Side-chain recognition between a nanobody and a hydrogenase maturation protease

The target was a hydrogenase maturation protease from Anaerolineae, possibly a single domain of it: MRGIAVSRVLVIGYGNPSRRDDGVGHYVVKALRRRSGEVVDVLSFHQLVPELAERVADYDLVIFVDAHTNAYGEGLEIRPLRPDQGPSALSHHVRPEMVLAMAKALYGGEPRAFVFSIRGYDFGFGTELSEGTRKHADMAIERILEMVRNRGHGQGDRLSM

The starting binder was a nanobody (VHH), numbered here sequentially along its chain: QVQLQESGGGLVQAGGSLRLSCAASGSIGSIFAVGWYRQAPGKLRELVAAIVLQIYTRYADSVKGRFTISRDNAKNTVYLQMNSLKAEDTAVYYCNAKRLSNGQFSEYWGQGTQVTVSS

Computed backbone of the complex, before any changes:
Amino acid sequence: MRGIAVSRVLVIGYGNPSRRDDGVGHYVVKALRRRSGEVVDVLSFHQLVPELAERVADYDLVIFVDAHTNAYGEGLEIRPLRPDQGPSALSHHVRPEMVLAMAKALYGGEPRAFVFSIRGYDFGFGTELSEGTRKHADMAIERILEMVRNRGHGQGDRLSM
Amino acid sequence: QVQLQESGGGLVQAGGSLRLSCAASGSIGSIFAVGWYRQAPGKLRELVAAIVLQIYTRYADSVKGRFTISRDNAKNTVYLQMNSLKAEDTAVYYCNAKRLSNGQFSEYWGQGTQVTVSS
């Protein structure tokens, strides 16, 4: 089916949903599950895992969604990704670039990929997003839906930042 | 340059075991992934097992629980212990190493070693 004109999209939200704004990726995934029907596949995690590489390799577009805490950063930061092994330190911390590197190395997958990092303001114990983070998350949802709608024209990178 | 040499293939009865070795030589530097692929006649080459970033192991579903990949850094050698062999495991097994630089993989392949499982 991948060789037919259908583009497959995966959105992966990750972070701790019990730490308020660190759960923003889960918020985005929940909204997309309701609004995109079967056009976008979604997954949620506390942390990325190496097992994701095989799943990711079957998609044309992959979007990772997390929080950031840079006080001088944008409310929604969109960054293209490429395969990378990251720091040389051995770690159980799996990053999006490592998932892409494993997908390419082991399974031959080469999706276009992005990180949508949403500014968090409150990381206390709790499940609700701050108003600021929710506003930025809603912008991220609309941007993702726009990217998905535009893929029907075979222009996978129309929404460059 | 990296050179890879497989050994340990052969003919074995179903239910038996083999251990493949892959000795690496040359400038091996920082390696992202090392592992084993196999190709049966008329089939596409498929991943069997890999070690990624020296700590993450991945196995094809068809070999989980039966095969174990390991590495001896002192000998610069990667092993594949194959237990409970089945006729469908018959293939040429290739050692592979991948170096990642600037988003691009450089790949190194061995010559392959035949494994034949008779029933």
């Amino acid at each position: 089916m991948r060789g037919i004109a259908v583009s497959r999209v995966l959105v992966i939200g990750y972070g701790n949903p019990s730490r308020r704004d660190d759960g923003v990726g889960h918020y985005v995934v929940k909204a997309l599950r309701r609004r995109s029907g079967e056009v976008v596949d979604v997954l949620s995690f506390h942390q990325l895992v190496p097992e994701l590489a095989e799943r990711v390799a079957d998609y044309d577009l992959v979007i990772f969604v997390d929080a950031h805490t840079n006080a001088y950063g944008e409310g929604l930061e969109i960054r293209p990704l490429r395969p990378d092994q990251g720091p040389s330190a051995l770690s159980h911390h799996v990053r999006p670039e490592m998932v892409l590197a494993m997908a390419k190395a082991l399974y031959g997958g080469e999706p276009r990929a992005f990180v949508f990092s949403i500014r968090g303001y409150d990381f206390g114990f709790g499940t609700e997003l701050s108003e600021g983070t929710r506003k930025h998350a809603d912008m991220a949802i609309e941007r993702i839906l726009e990217m998905v709608r535009n893929r029907g024209h075979g222009q996978g990178d129309r929404l460059s930042m | 340059q990296v050179q890879l040499q497989e050994s340990g293939g052969g003919l074995v009865q179903a239910g038996g075991s083999l251990r493949l070795s892959c000795a690496a030589s040359g400038s091996i530097g920082s390696i992202f992934a090392v592992g084993w692929y196999r190709q049966a006649p008329g089939k596409l080459r498929e991943l069997v097992a890999a070690i990624v970033l020296q700590i993450y192991t991945r196995y094809a579903d068809s070999v989980k629980g039966r095969f174990t990949i390991s590495r001896d850094n002192a000998k610069n050698t990667v092993y594949l212990q194959m237990n409970s062999l089945k006729a469908e495991d018959t293939a040429v097994y290739y050692c592979n190493a991948k170096r990642l630089s600037n988003g691009q993989f450089s790949e190194y392949w061995g010559q392959g070693t035949q494994v034949t499982v008779s029933s």

The site on the target comprised helical residues (Pro50, Glu51, Met98, Ala101, Met102 and Lys104 through Tyr107) and loop residues (Arg82 through Gln85, and Val94). All structures and binding effects described here were calculated, and none was measured. Each variant was made from the template, the best binder at that point, and compared with it.

Mutation of Phe32 to Tyr, in CDR1, was computed to be strongly unfavorable. The phenylalanine had rested against the target's Gln85, Ala101, Met102 and Ala105, whereas the variant could not be placed reliably. This largely nonpolar patch may have lacked room or a partner for the added hydroxyl.

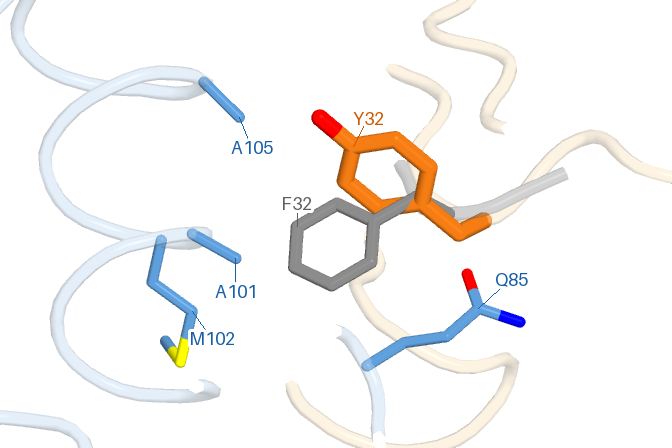
Phe32 to Tyr, overlaid on the earlier pose near Gln85, Ala101, Met102 and Ala105, with the old side chain gray, the new one orange and target residues blue. The close-ups each come from a single predicted structure, whose polar contacts are dashed; the description keeps to bonds found in a majority of the models.

With Tyr56 changed to Gly in CDR2, the nanobody was predicted to bind much more weakly. The tyrosine had lain against the target's Pro50 and hydrogen-bonded to the backbone of Ser91. Glycine offered no side chain for either role, which may explain why no dependable binding mode emerged.

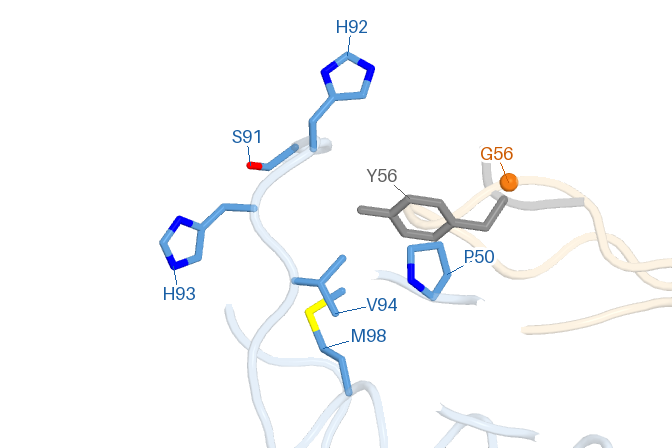
Tyr56 to Gly, overlaid on the earlier pose near target Pro50, Ser91 and Met98.

Predicted affinity increased when Arg58, also in CDR2, was mutated to Tyr. The arginine had formed a salt bridge with the target's Glu51 and touched Leu106. The tyrosine kept Leu106, reached Met102 and hydrogen-bonded to the backbone of Pro50. Covering nonpolar surface was apparently worth more than the ion pair, and this variant became the template.

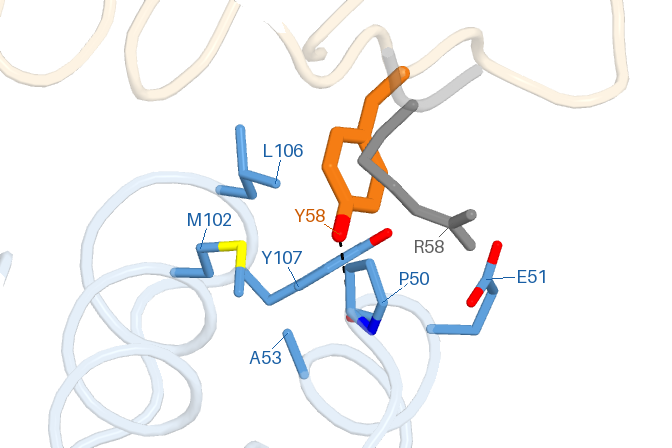
Arg58 to Tyr, with target Pro50, Glu51, Met102 and Leu106.

Combining Leu53 to Asn, Ile55 to Thr, Tyr58 to Leu and Phe105 to Arg sharply decreased predicted affinity. No reliable complex was obtained. The variant gave up the Tyr58 ring and put a charge where Phe105 had covered the target's Ala101, Lys104 and Ala105, but neither change could be singled out.

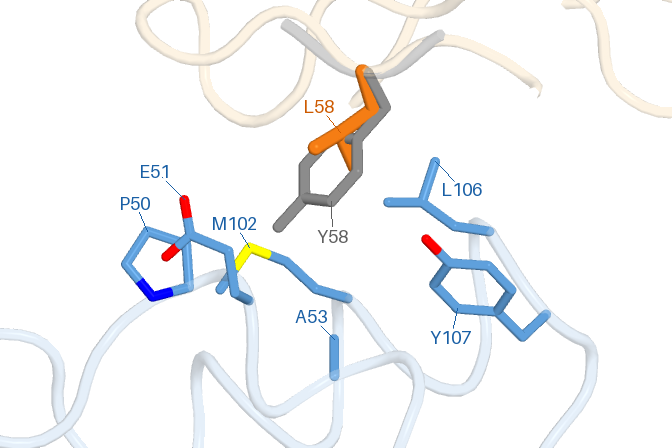
Tyr58 to Leu, overlaid on the earlier pose near target Pro50, Met102 and Leu106.

Mutation of Gln104 to Glu, in CDR3, was computed to be favorable and was carried forward. Both side chains only grazed the target's Lys104, so direct contact did not explain the gain. Attraction between opposite charges was a plausible cause, and later models of the template did show a salt bridge there.

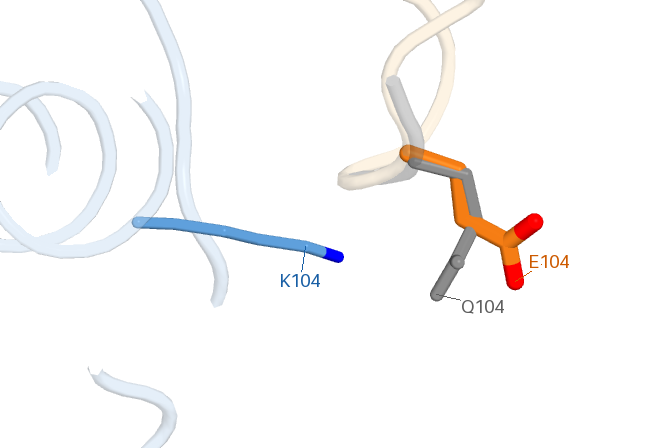
Gln104 to Glu, with target Lys104.

A variant carrying Ser30 to Arg, Tyr56 to Phe, Tyr58 to Asn and Phe105 to Pro was predicted to bind far more weakly. The nanobody shifted on the target. Its Asn58 met the loop from Pro87 to Ala89, Pro105 moved to His92 and His93, and Phe56 took over the Ala101 and Met102 contacts of Phe32. The new arrangement seemed a poor substitute, although no single mutation could be blamed.

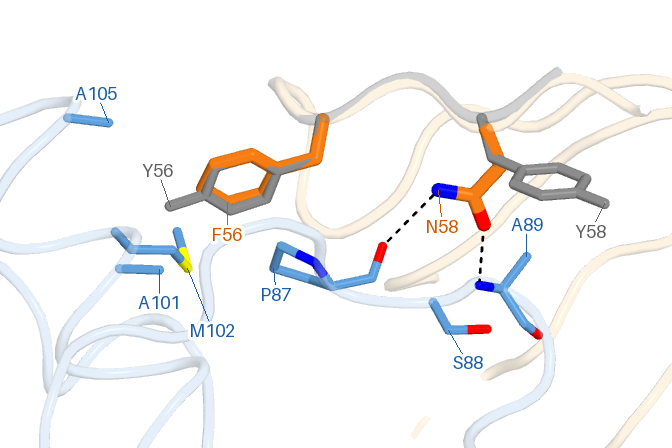
Tyr56 to Phe and Tyr58 to Asn, with the old binder overlaid on the new pose near target Pro87, Ser88, Ala89 and Met102.

Changing Ala33 to Leu in CDR1 increased predicted affinity, and the leucine entered the template. Alanine had made no persistent contact, while the longer side chain just reached the target's Ala105 and Leu106. It may have filled a little nonpolar space, though such light contact was only a partial explanation.

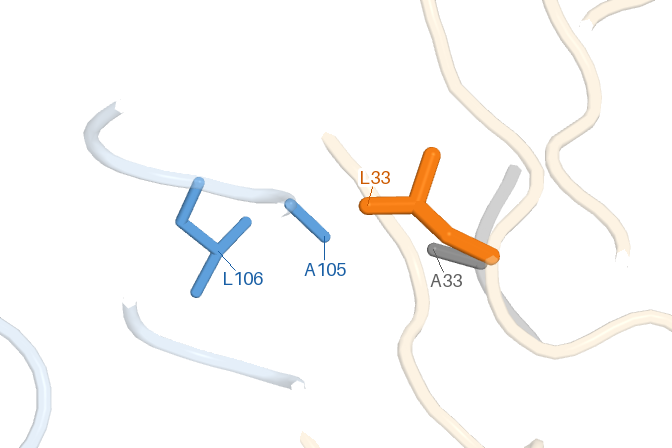
Ala33 to Leu, with target Ala105 and Leu106.

Together, Leu33 to Arg, Tyr56 to Phe, Leu100 to Tyr and Gly103 to Ala were computed to be highly unfavorable. The position of this variant on the target was uncertain. A charge beside the target's Leu106 could have been responsible, as could extra bulk in CDR3, where Leu100 had met Pro83 through Gln85 and the Gly103 backbone had bonded to Lys104.

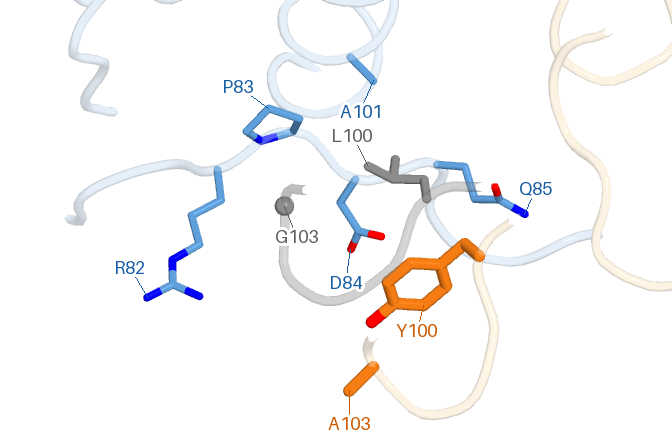
Leu100 to Tyr and Gly103 to Ala, overlaid on the earlier pose near target Pro83, Asp84 and Gln85.

Mutation of Leu100 to Phe alone decreased predicted affinity. The ring kept the leucine's contacts with the target's Pro83, Asp84 and Gln85 and extended to Ala101, Lys104 and Ala105, while its backbone bonded to Gln85. However, the binder's Leu53 lost Gln85, Phe105 lost Ala101, and the Glu104 salt bridge disappeared. The larger residue seemed to gain its contacts at its neighbors' expense.

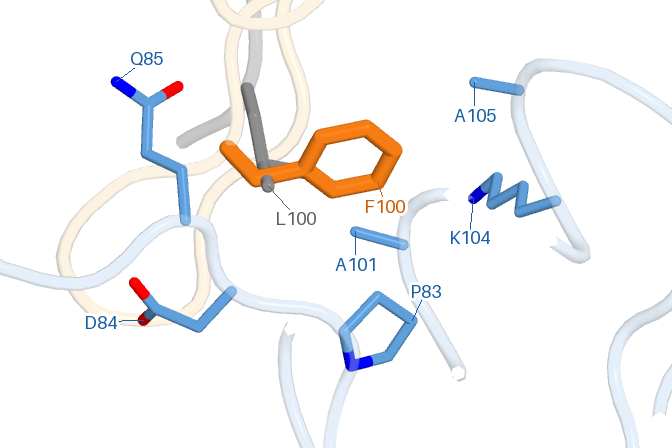
Leu100 to Phe, with target Pro83 through Gln85, Ala101, Lys104 and Ala105.

Reverting Tyr58 to Arg gave a nanobody predicted to bind more weakly. In this template the tyrosine lay against the target's Leu106 and Tyr107. The arginine touched Pro50 and Leu106 without recovering its salt bridge, which supported a preference for the aromatic ring.

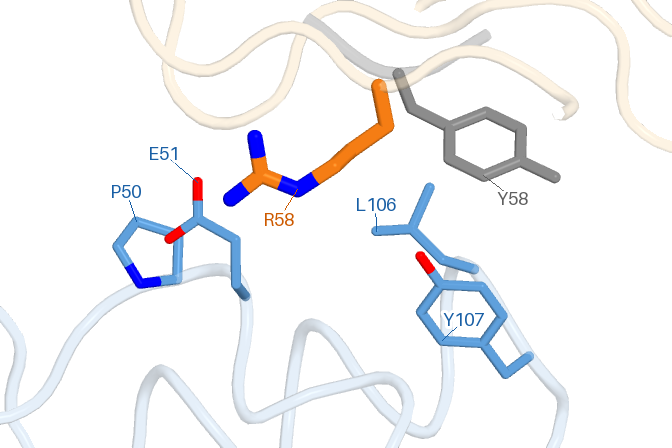
Tyr58 to Arg, with target Pro50, Glu51, Leu106 and Tyr107.

Tyr56 to Gly, repeated on the current template, was computed to be unfavorable. Packing against the target's Pro50 and Met102 vanished with the ring, and the binder's Tyr58 lost Tyr107. Ile55 of the binder came against Pro50, and Phe32 and Gln54 also found new contacts. These may have softened the loss, which was smaller than before.

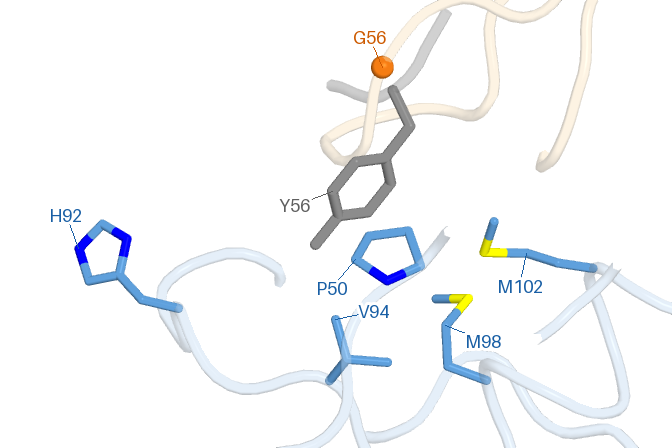
Tyr56 to Gly, with target Pro50, Met98 and Met102.

Predicted affinity fell steeply with Phe32 to Trp, Tyr58 to His, Gly103 to Arg and Phe105 to Trp in combination. No trustworthy binding mode was found. Both tryptophans enlarged rings that already met the target around Ala101 and Ala105, and the arginine added a positive charge near its Lys104. Crowding and repulsion were both possible, but could not be separated.

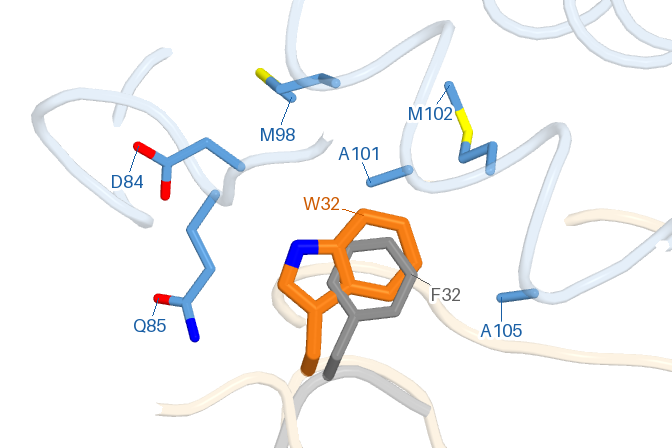
Phe32 to Trp, with target Gln85, Ala101, Met102 and Ala105.

Mutation of Leu100 to Gly was predicted to weaken binding greatly. The glycine backbone bonded to the target's Gln85, and the binder's Ser30 and Ser101 gained hydrogen bonds. Yet the packing on the target's Pro83 through Gln85 was gone, as was the Glu104 salt bridge. Hydrogen bonds apparently could not replace a nonpolar side chain here.

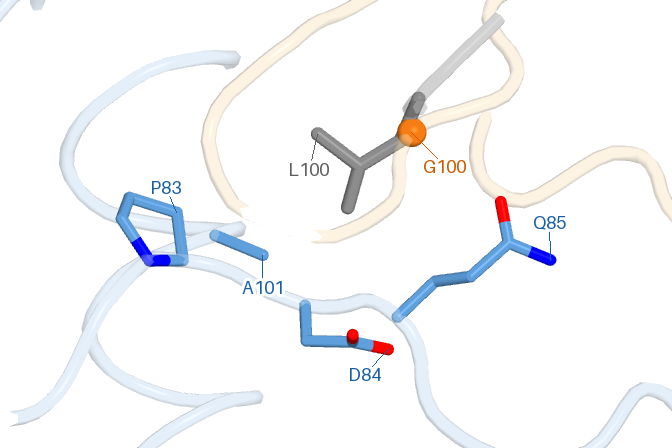
Leu100 to Gly, with target Pro83, Asp84, Gln85 and Ala101.

The variant with Ile31 to Phe, Val34 to Leu, Gln54 to Asp and Leu100 to Ile was predicted to bind more tightly, and it became the template. Ile100 retained the target's Pro83 through Gln85, added Ala101 and made backbone hydrogen bonds with Gln85. Phe31 only brushed Gln85, and neither Leu34 nor Asp54 made lasting contact. Elsewhere, the binder's Tyr56 gained Glu51 and Leu106, while Phe32 and Lys98 stopped packing against Ala105. Isoleucine may have suited the space, but its contribution was not isolated, and similar Gln85 bonds had appeared with Phe and Gly.

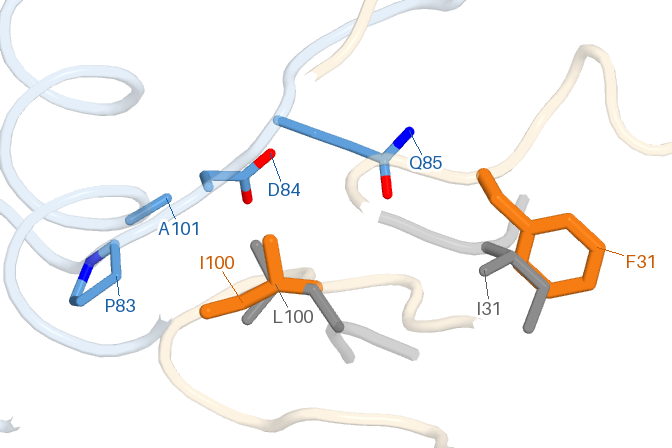
Leu100 to Ile and Ile31 to Phe, with target Pro83, Asp84, Gln85 and Ala101.

Gly103 to Phe was computed to be very unfavorable. The glycine backbone had hydrogen-bonded to the target's Pro83 and Lys104, whereas phenylalanine packed against and bonded to Arg82 and Asp84 instead. The binder's Ile100 also lost its packing on Gln85. This part of CDR3 probably needed the small size or backbone freedom of glycine.

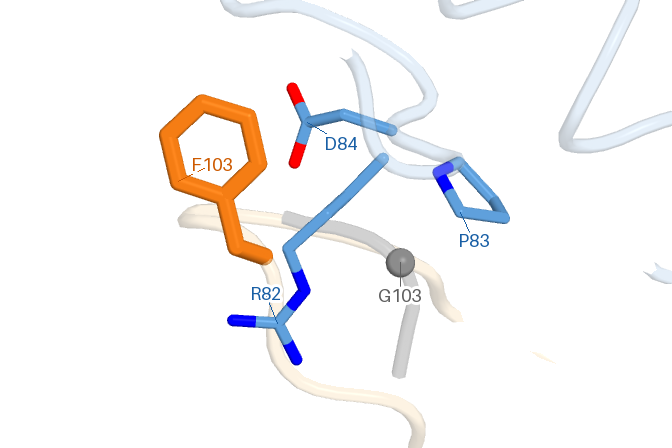
Gly103 to Phe, with the old binder overlaid on the new pose near target Arg82, Pro83 and Asp84.

A large decrease in predicted affinity followed Phe31 to Asn, Leu53 to Val, Arg99 to Tyr and Asn102 to Phe. The variant had no well-defined placement. Of the original residues, only Asn102 had been firmly engaged, through backbone bonds to the target's Pro83 and Asp84. Disturbance of CDR3 was possible, but the contacts did not establish the cause.

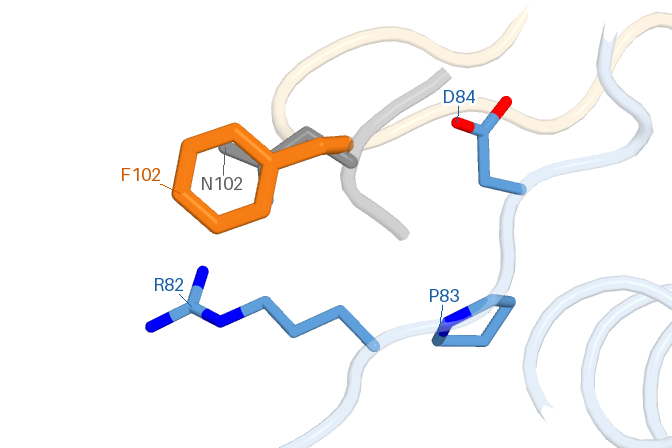
Asn102 to Phe, with target Arg82, Pro83 and Asp84.

Mutation of Asn102 to Gly left predicted affinity essentially unchanged, and the template was kept. The backbone bond to the target's Asp84 survived, the one to Pro83 was lost, and the binder's Ser101 gained a bond to Asp84. The asparagine side chain therefore seemed to contribute little.

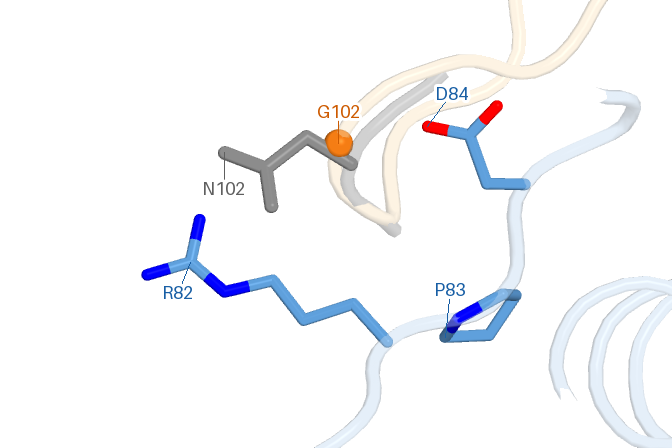
Asn102 to Gly, with target Arg82, Pro83 and Asp84.

The best design carried Phe31, Leu33, Leu34, Asp54, Tyr58, Ile100 and Glu104. It had a confidently modelled interface and was predicted to bind far more tightly than the starting nanobody: QVQLQESGGGLVQAGGSLRLSCAASGSIGSFFLLGWYRQAPGKLRELVAAIVLDIYTYYADSVKGRFTISRDNAKNTVYLQMNSLKAEDTAVYYCNAKRISNGEFSEYWGQGTQVTVSS

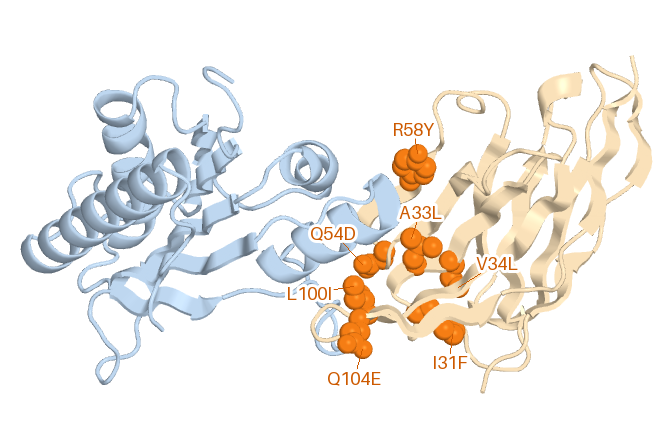
The final complex, with the target pale blue, the binder pale orange and side chains that differ from the start as orange spheres.

The predictions favored a binder that covered the target's helical surface with nonpolar side chains and met its Pro83 to Gln85 loop with backbone hydrogen bonds. On the helices, they favored the binder's Phe32 against Ala101 and Met102, Tyr56 against Pro50 and Met102, and Tyr58 against Leu106 and Tyr107. The binder's Leu47, Val52, Ile55 and Phe105 completed this surface, though none was tested alone. At the loop, the preference was for a medium aliphatic residue, Leu or Ile, at binder position 100 and for glycine at 103, while 102 accepted Asn or Gly. At the margins, Leu33 and an acidic residue at 104, near the target's lysine, were computed to help. The changes to avoid were a hydroxyl on the ring at 32, loss of the side chain at 56 or 100, arginine at 58, and phenylalanine at 100 or 103, even where these brought new contacts.